Interviewer: A lone tyrosine sits among the many charged side chains at this site on a HEPN domain-containing protein from the Parcubacteria group.

The target sequence is: MPKLDVPTKTINKSQYKNYLQKANEFFSAMRDAYLDEIWNAVALNAVHAAVSANDAFCTYHYGVRCVSPKHADAVKLLISLSKDEETKKNSTHLAWLINRKNLVEYEARLFTAKEAETATKHAERFLRWVKSKLS

The starting 72-residue minibinder is: MKKKTRAEKLFEFLLWLVSDYLEGDYSGLSEKTKKVFDEVKELYEEYKKSGYKNEEKILKKLAKIYERFFYF

A model of the two together, with the target as the first chain:
């Protein structure tokens, strides 16, 4: 078992349901924003859906969640906890979204329709994979 | 340029969303997901054949299919 060099908090595993509910709600908001062509809102909700899905995964399987102020550490935690190739492959969806969190939330540049489409695909692929691992 | 209805946008969103799984089939999707996706395709064809009429009724039907897509 790898030692965790990412700050974590121990969480009751049953609370994965709350994180999954949050992920689903953010995804629905992302979809509605997409239909309304509000590209910045699409990207914001895509990021939050993926982060909540990751919290659900880590809580369900390992009873922990990332509490690091550095959002990229959530990806490090995921691949540290679950070292198989399937997790590594699917973690790229989370990484793509997290790497753009500051752009979405703080920078002046507006997300384009194409960027919002890409964000939507990453969020959907990651959420679907997480759900497949929550029996 | 012809403006799409909200129902058209939602159908296209759902079909586009799974397109990577659909390189001509439903590879990589569960059987339940494949069935839901087939229902989406059938409903979209119904909507097109109607001349894009009765949008509210179509949206209600699609909303029920969509809930099964994300909550089963």

How do they meet?

Designer: The binder's first helix lies across target Y34, that tyrosine, and reaches from L35 to R128, while its third helix meets target F27 and R31. Every structure and outcome here is a model's prediction, untested by experiment. Each step edits the parent, meaning the best design so far.

Interviewer: Binder V18 has no consistent contact with the target. What happens to affinity with V18E?

Designer: Predicted affinity falls, and the model cannot place the binder reliably. The contacts don't explain this, though glutamate might disturb the binder's own packing. The parent stays.

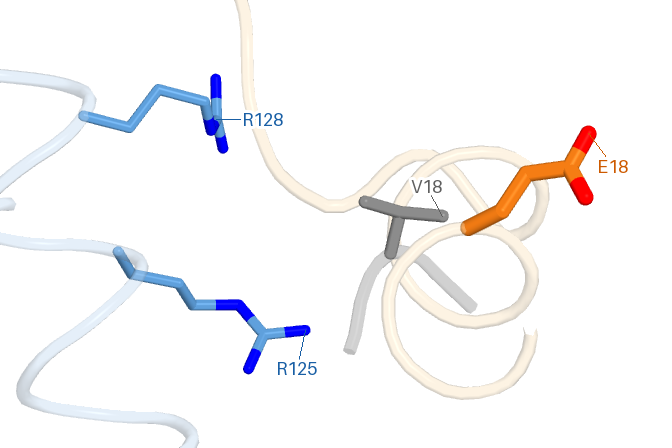
V18E near target R125 and R128, with the old side chain gray, the new one orange and target residues blue. Dashes in these pictures mark polar contacts in a single prediction; the text counts only contacts that most of the models share.

Interviewer: Binder R6 touches target L35 and forms a salt bridge with D36, L29 grazes target R128, and F70 rests on target F27 and hydrogen-bonds through backbone to K131. How would binding shift with R6V, L29E and F70I together?

Designer: It would likely weaken greatly. No dependable pose emerges, and the blame can't be divided among the edits. All are dropped.

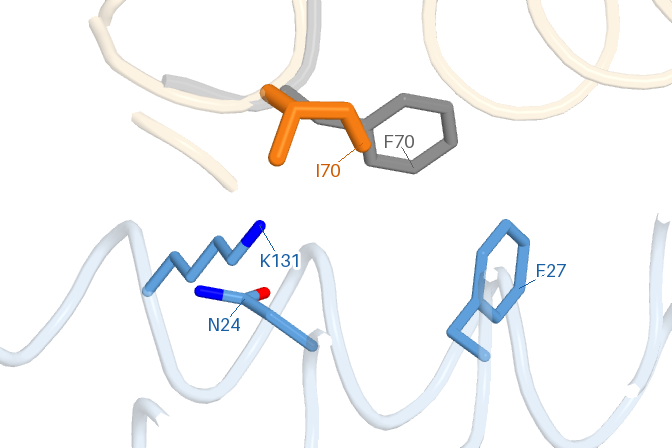
F70I, laid onto the parent's pose, with target N24, F27 and K131.

Interviewer: Binder Y21 lies against target R125 and R128. Does Y21W push affinity up or down?

Designer: Neither, the model suggests. Tryptophan keeps only the R125 contact, so the larger ring seems to add nothing. Tyrosine stays.

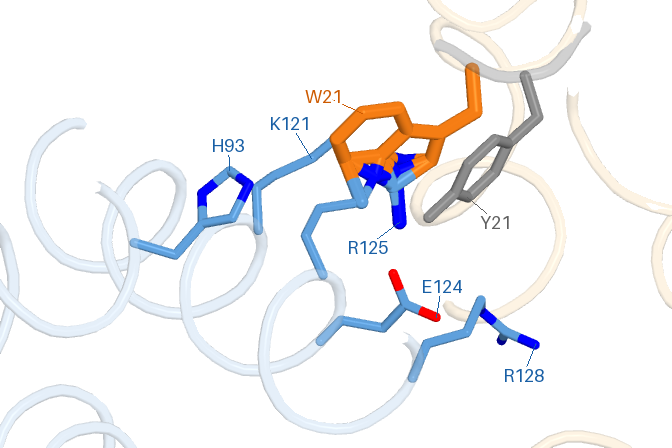
Y21W with target E124, R125 and R128.

Interviewer: Binder L17 leans on target E124. How does L17K compare with the parent?

Designer: It falls far short in predicted affinity, with no trustworthy pose. Lysine might pair with a glutamate, but here it probably buries a charge where hydrophobic packing is needed. It is discarded.

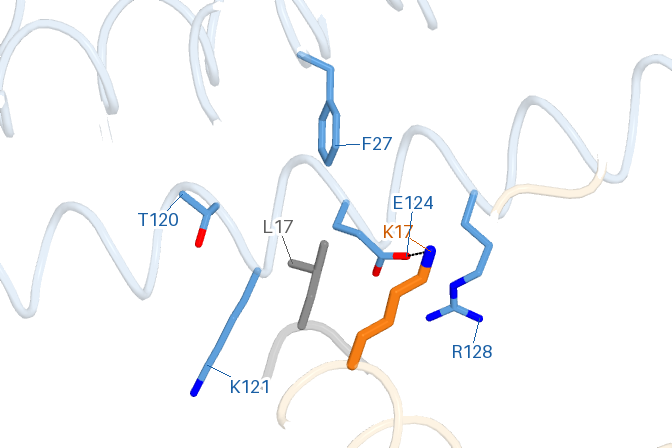
L17K with target F27, T120, K121 and E124.

Interviewer: Is L17M, replacing that same leucine beside target E124, likely to make the binder stickier?

Designer: No, likely less sticky, and the pose is again uncertain. Hydrophobicity alone seems insufficient, perhaps because flexible methionine fills the space less firmly. Leucine remains.

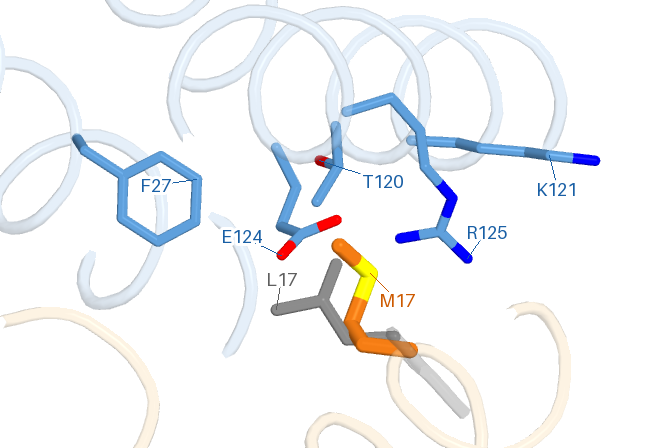
L17M with target F27, T120, K121 and E124.

Interviewer: Binder W16 sits against target Y34, E117, T120 and K121. What does W16M do to affinity?

Designer: Predicted affinity rises sharply, making this the new parent. Methionine keeps target Y34, E117 and K121. Binder L17 now also reaches target T120 and K121, and binder F70 meets target E124. The slimmer side chain may let the helices settle closer.

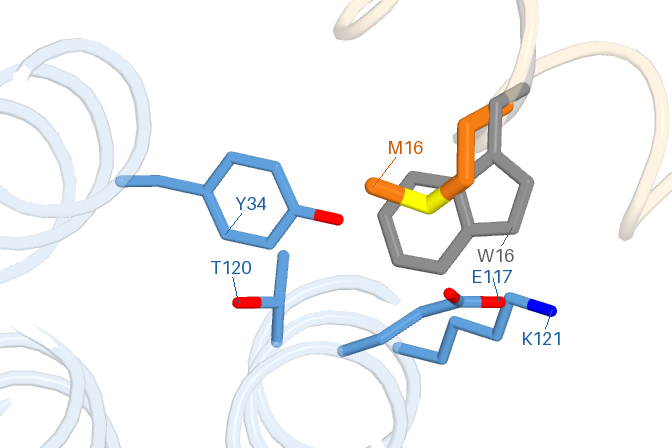
W16M with target Y34, E117, T120 and K121.

Interviewer: Binder R6 now forms salt bridges with target D32 and D36 and touches L35. How would binding shift with R6L?

Designer: It would probably weaken. Leucine only brushes target L35, and binder K9 loses a hydrogen bond to that residue's backbone. This acidic patch appears to want a positive partner, so arginine stays.

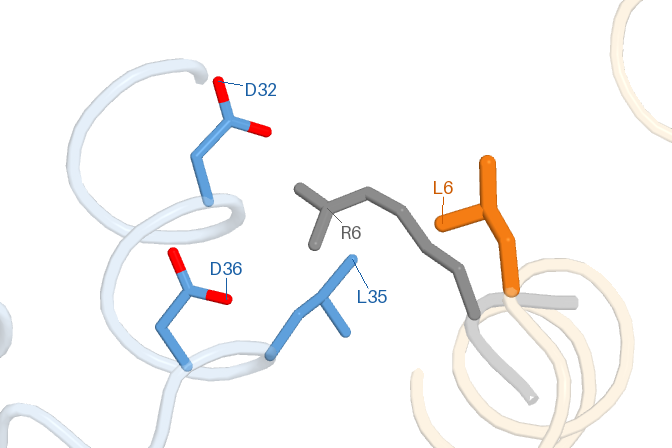
R6L with target D32, L35 and D36.

Interviewer: Binder Y21 hydrogen-bonds to target E124 and R128 and rests on them and R125. Binder G24 has no regular partner, while Y71 touches target N24 and hydrogen-bonds to S28. Do Y21R, G24D and Y71L together send affinity up or down?

Designer: Up, by prediction, and all are carried forward. Binder R21 forms a salt bridge with target E124, though it lies against like-charged R128. Binder D24 pairs with target R125 and R128. Binder L71 keeps target N24 and adds a backbone hydrogen bond to K131, while binder Y66 picks up hydrogen bonds to target S28. Better charge matching is plausible, but no single edit can take the credit.

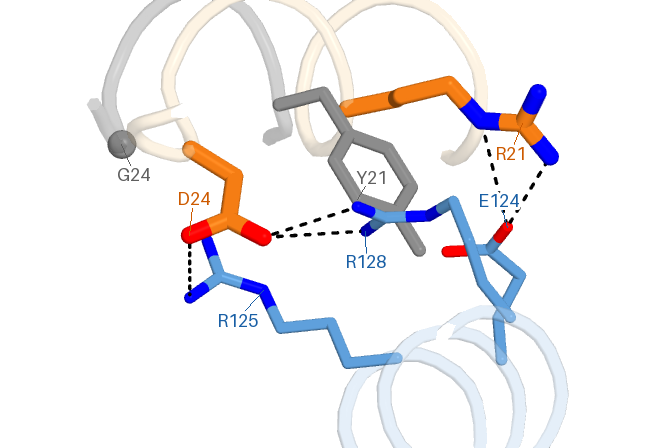
Y21R and G24D with target E124, R125 and R128.

Interviewer: Binder L17 now nestles among target F27, T120, K121 and E124. How does L17F compare with the parent?

Designer: It matches it closely in predicted affinity. Phenylalanine holds target T120 and E124 but loses F27 and K121, while binder F13 gains target M30. A ring seems to offer the firm hydrophobic bulk this position needs, without advantage. Leucine is kept.

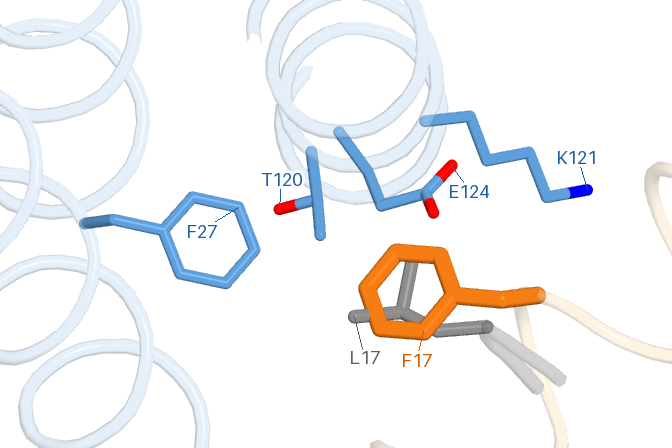
L17F with target F27, T120, K121 and E124.

Interviewer: Binder L10 touches target R31 and L35. Binder D20 pairs with target R125, rests on K121 and lies near like-charged E124, and binder D24 pairs with target R125 and R128. Would L10S, D20R and D24L make the binder stickier?

Designer: No, likely far less sticky, so the parent stands. Binder S10 hardly reaches target L35, R20 only skims target R125, and L24 has no lasting contact. Removing both acids opposite a basic patch probably hurts, although the lost packing at position 10 may also contribute.

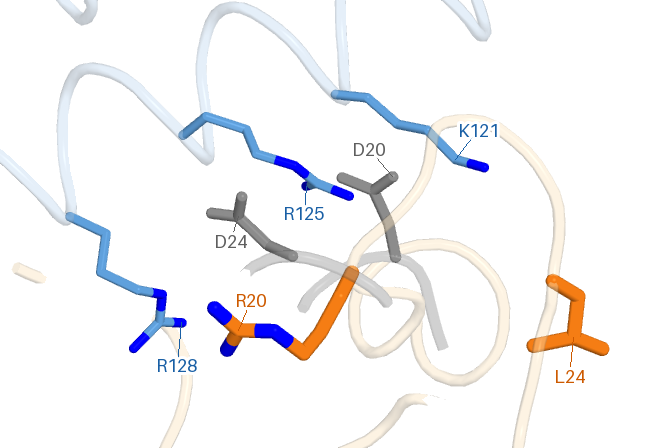
D20R and D24L with target K121, R125 and R128.

Interviewer: Binder F13 fits among target R31, Y34, L35 and T120. What happens to affinity with F13Y?

Designer: Computed affinity holds steady. Tyrosine touches the same residues and its hydroxyl finds no hydrogen bond on the target, so the ring presumably does the work. Phenylalanine stays.

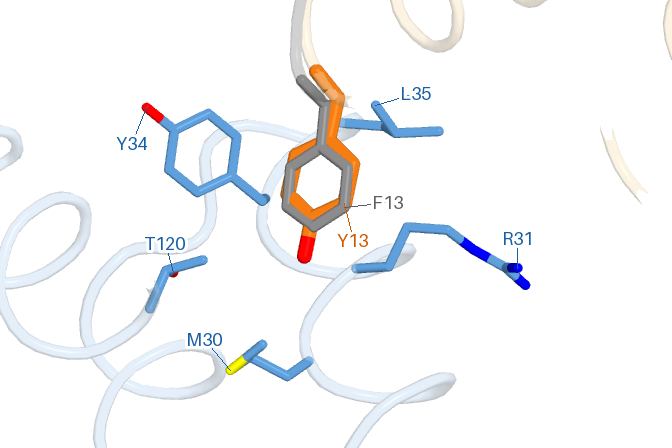
F13Y with target R31, Y34, L35 and T120.

Interviewer: The binder's terminal F72 lies on target L20, N24, L127 and K131, with a backbone hydrogen bond to N24. How would binding shift with F72L?

Designer: It would likely weaken, so the edit is dropped. Leucine makes no stable contact, although binder F70 takes over target N24 and L127. Farther off, binder R6 loses target D32, and L10 and L17 also shed contacts. The cost may lie in that wider rearrangement as well as the missing ring.

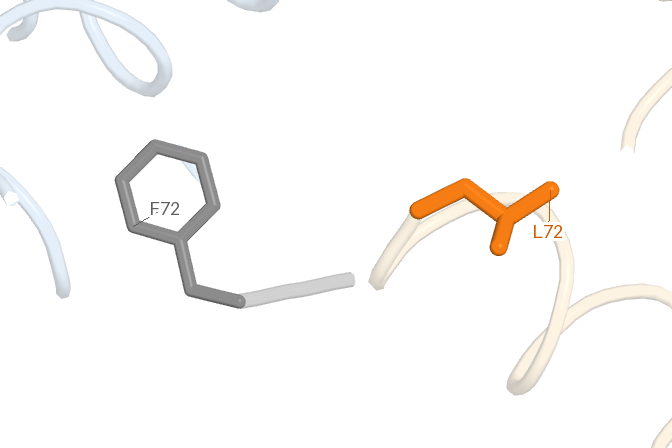
F72L, with the parent laid onto the new pose and no target residue close enough to draw.

Interviewer: Binder R21 pairs with target E124 and lies against R128. Binder Y66 touches target F27, S28 and R31, hydrogen-bonding to S28, and F72 still covers the patch around target L20 and L127. Do R21Q, Y66F and F72S move affinity up or down?

Designer: Neither direction, in the model, and the parent is retained. Binder Q21 hydrogen-bonds to target E124 without the repulsion from R128. Binder F66 keeps its packing but loses the hydrogen bonds, and S72 just grazes target K131. Gains could be masking losses, but the terminal ring is apparently dispensable in this combination.

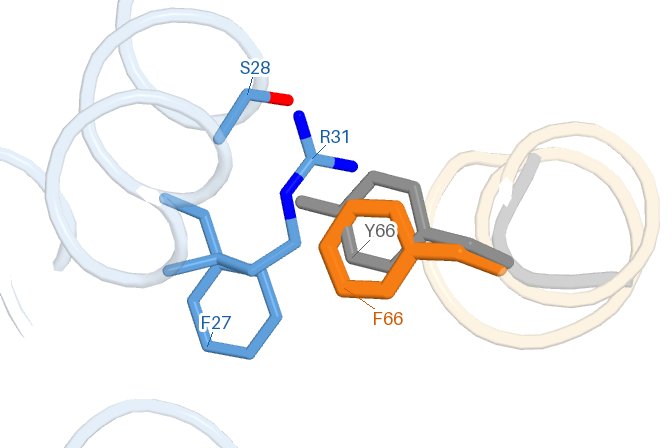
Y66F with target F27, S28 and R31.

Interviewer: Binder F70 rests on target E124. How does F70L measure up to the parent?

Designer: It falls short in predicted affinity. Leucine only brushes target F27 and K131, and binder Y66 loses target F27. The ring may help seat the third helix, and it stays.

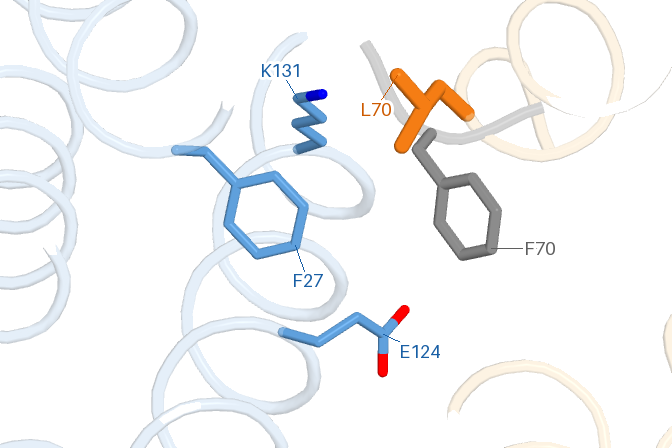
F70L with target F27, E124 and K131.

Interviewer: Binder K9 pairs with target E37, touches L35 and hydrogen-bonds to its backbone. Binder L17 sits among target F27, T120, K121 and E124, and L71 meets target N24 and, through a backbone hydrogen bond, K131. Are K9R, L17E and L71N likely to make the binder stickier?

Designer: No, likely much less sticky, with no credible pose. A charge at position 17 is a suspect, given L17K, but this step doesn't isolate it. None is kept.

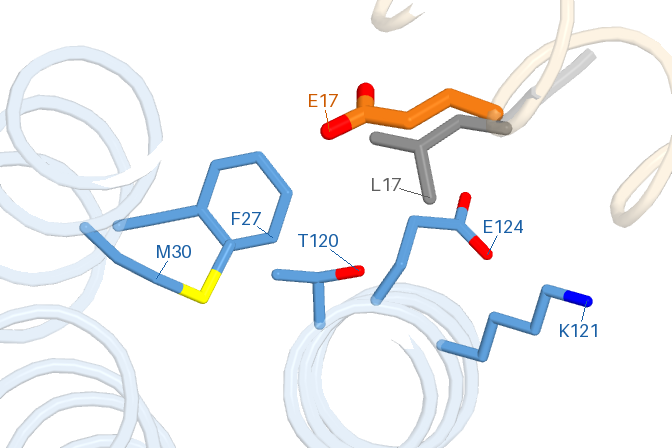
L17E with target F27, T120, K121 and E124.

Interviewer: Binder L10 lies against target R31 and L35. What happens to affinity with L10Y?

Designer: Predicted affinity rises, and this becomes the parent. Tyrosine keeps both contacts and adds a hydrogen bond to target R31, although binder K9 loses its bond to the target L35 backbone. A ring with a polar tip probably suits a spot that is part hydrocarbon, part charge.

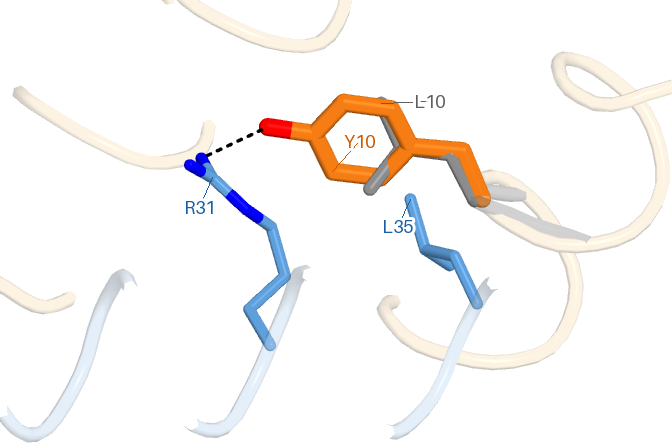
L10Y with target R31 and L35.

Interviewer: Binder K9 now touches only target L35. How would binding shift with K9V?

Designer: It would probably weaken, so lysine stays. Valine touches target Y34 and L35, but binder R6 loses its salt bridge to target D32, and F13 loses target L35. Valine's branching may suit the helix poorly, and it removes a positive charge near target E37.

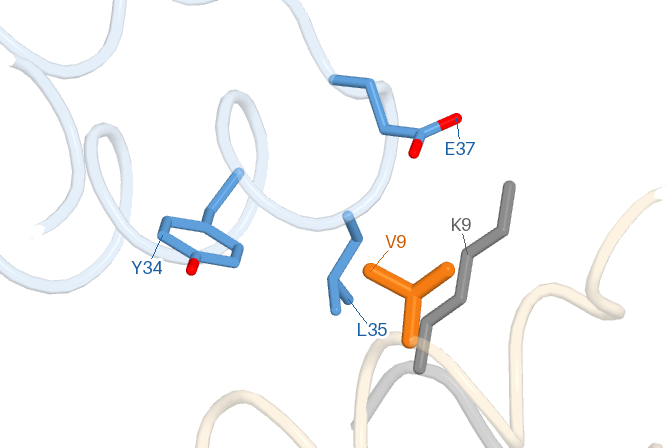
K9V with target Y34, L35 and E37.

Interviewer: Which design comes out best overall?

Designer: The one carrying L10Y, W16M, Y21R, G24D and Y71L. It is predicted to bind far better than the start, with a confidently modelled interface.

Its sequence is: MKKKTRAEKYFEFLLMLVSDRLEDDYSGLSEKTKKVFDEVKELYEEYKKSGYKNEEKILKKLAKIYERFFLF

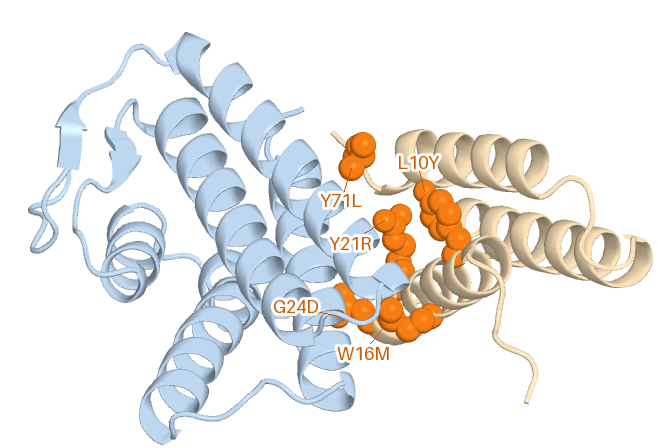
The final complex, with the target pale blue, the binder pale orange and side chains that differ from the start as orange spheres.

Interviewer: What does this target want from a binder?

Designer: The predictions favor a hydrophobic middle with matched charges at each end. Along the binder's first helix, that means tyrosine at 10 against target R31 and L35, an aromatic ring at 13, methionine rather than tryptophan at 16 beside target Y34, and leucine or phenylalanine at 17. At one end, binder R6 and K9 suit the acidic patch around target D32, D36 and E37. At the other, binder D20 and D24 face target R125 and R128, though their value is seen only in combined edits. Position 21 appears tolerant. Toward the binder's tail, the predictions favor phenylalanine at 70 and, less conclusively, at 72.

They argue against charge or methionine at binder position 17, glutamate at 18, trading the basic residues at 6 and 9 for small hydrophobic ones, and leucine in place of either phenylalanine at 70 or 72.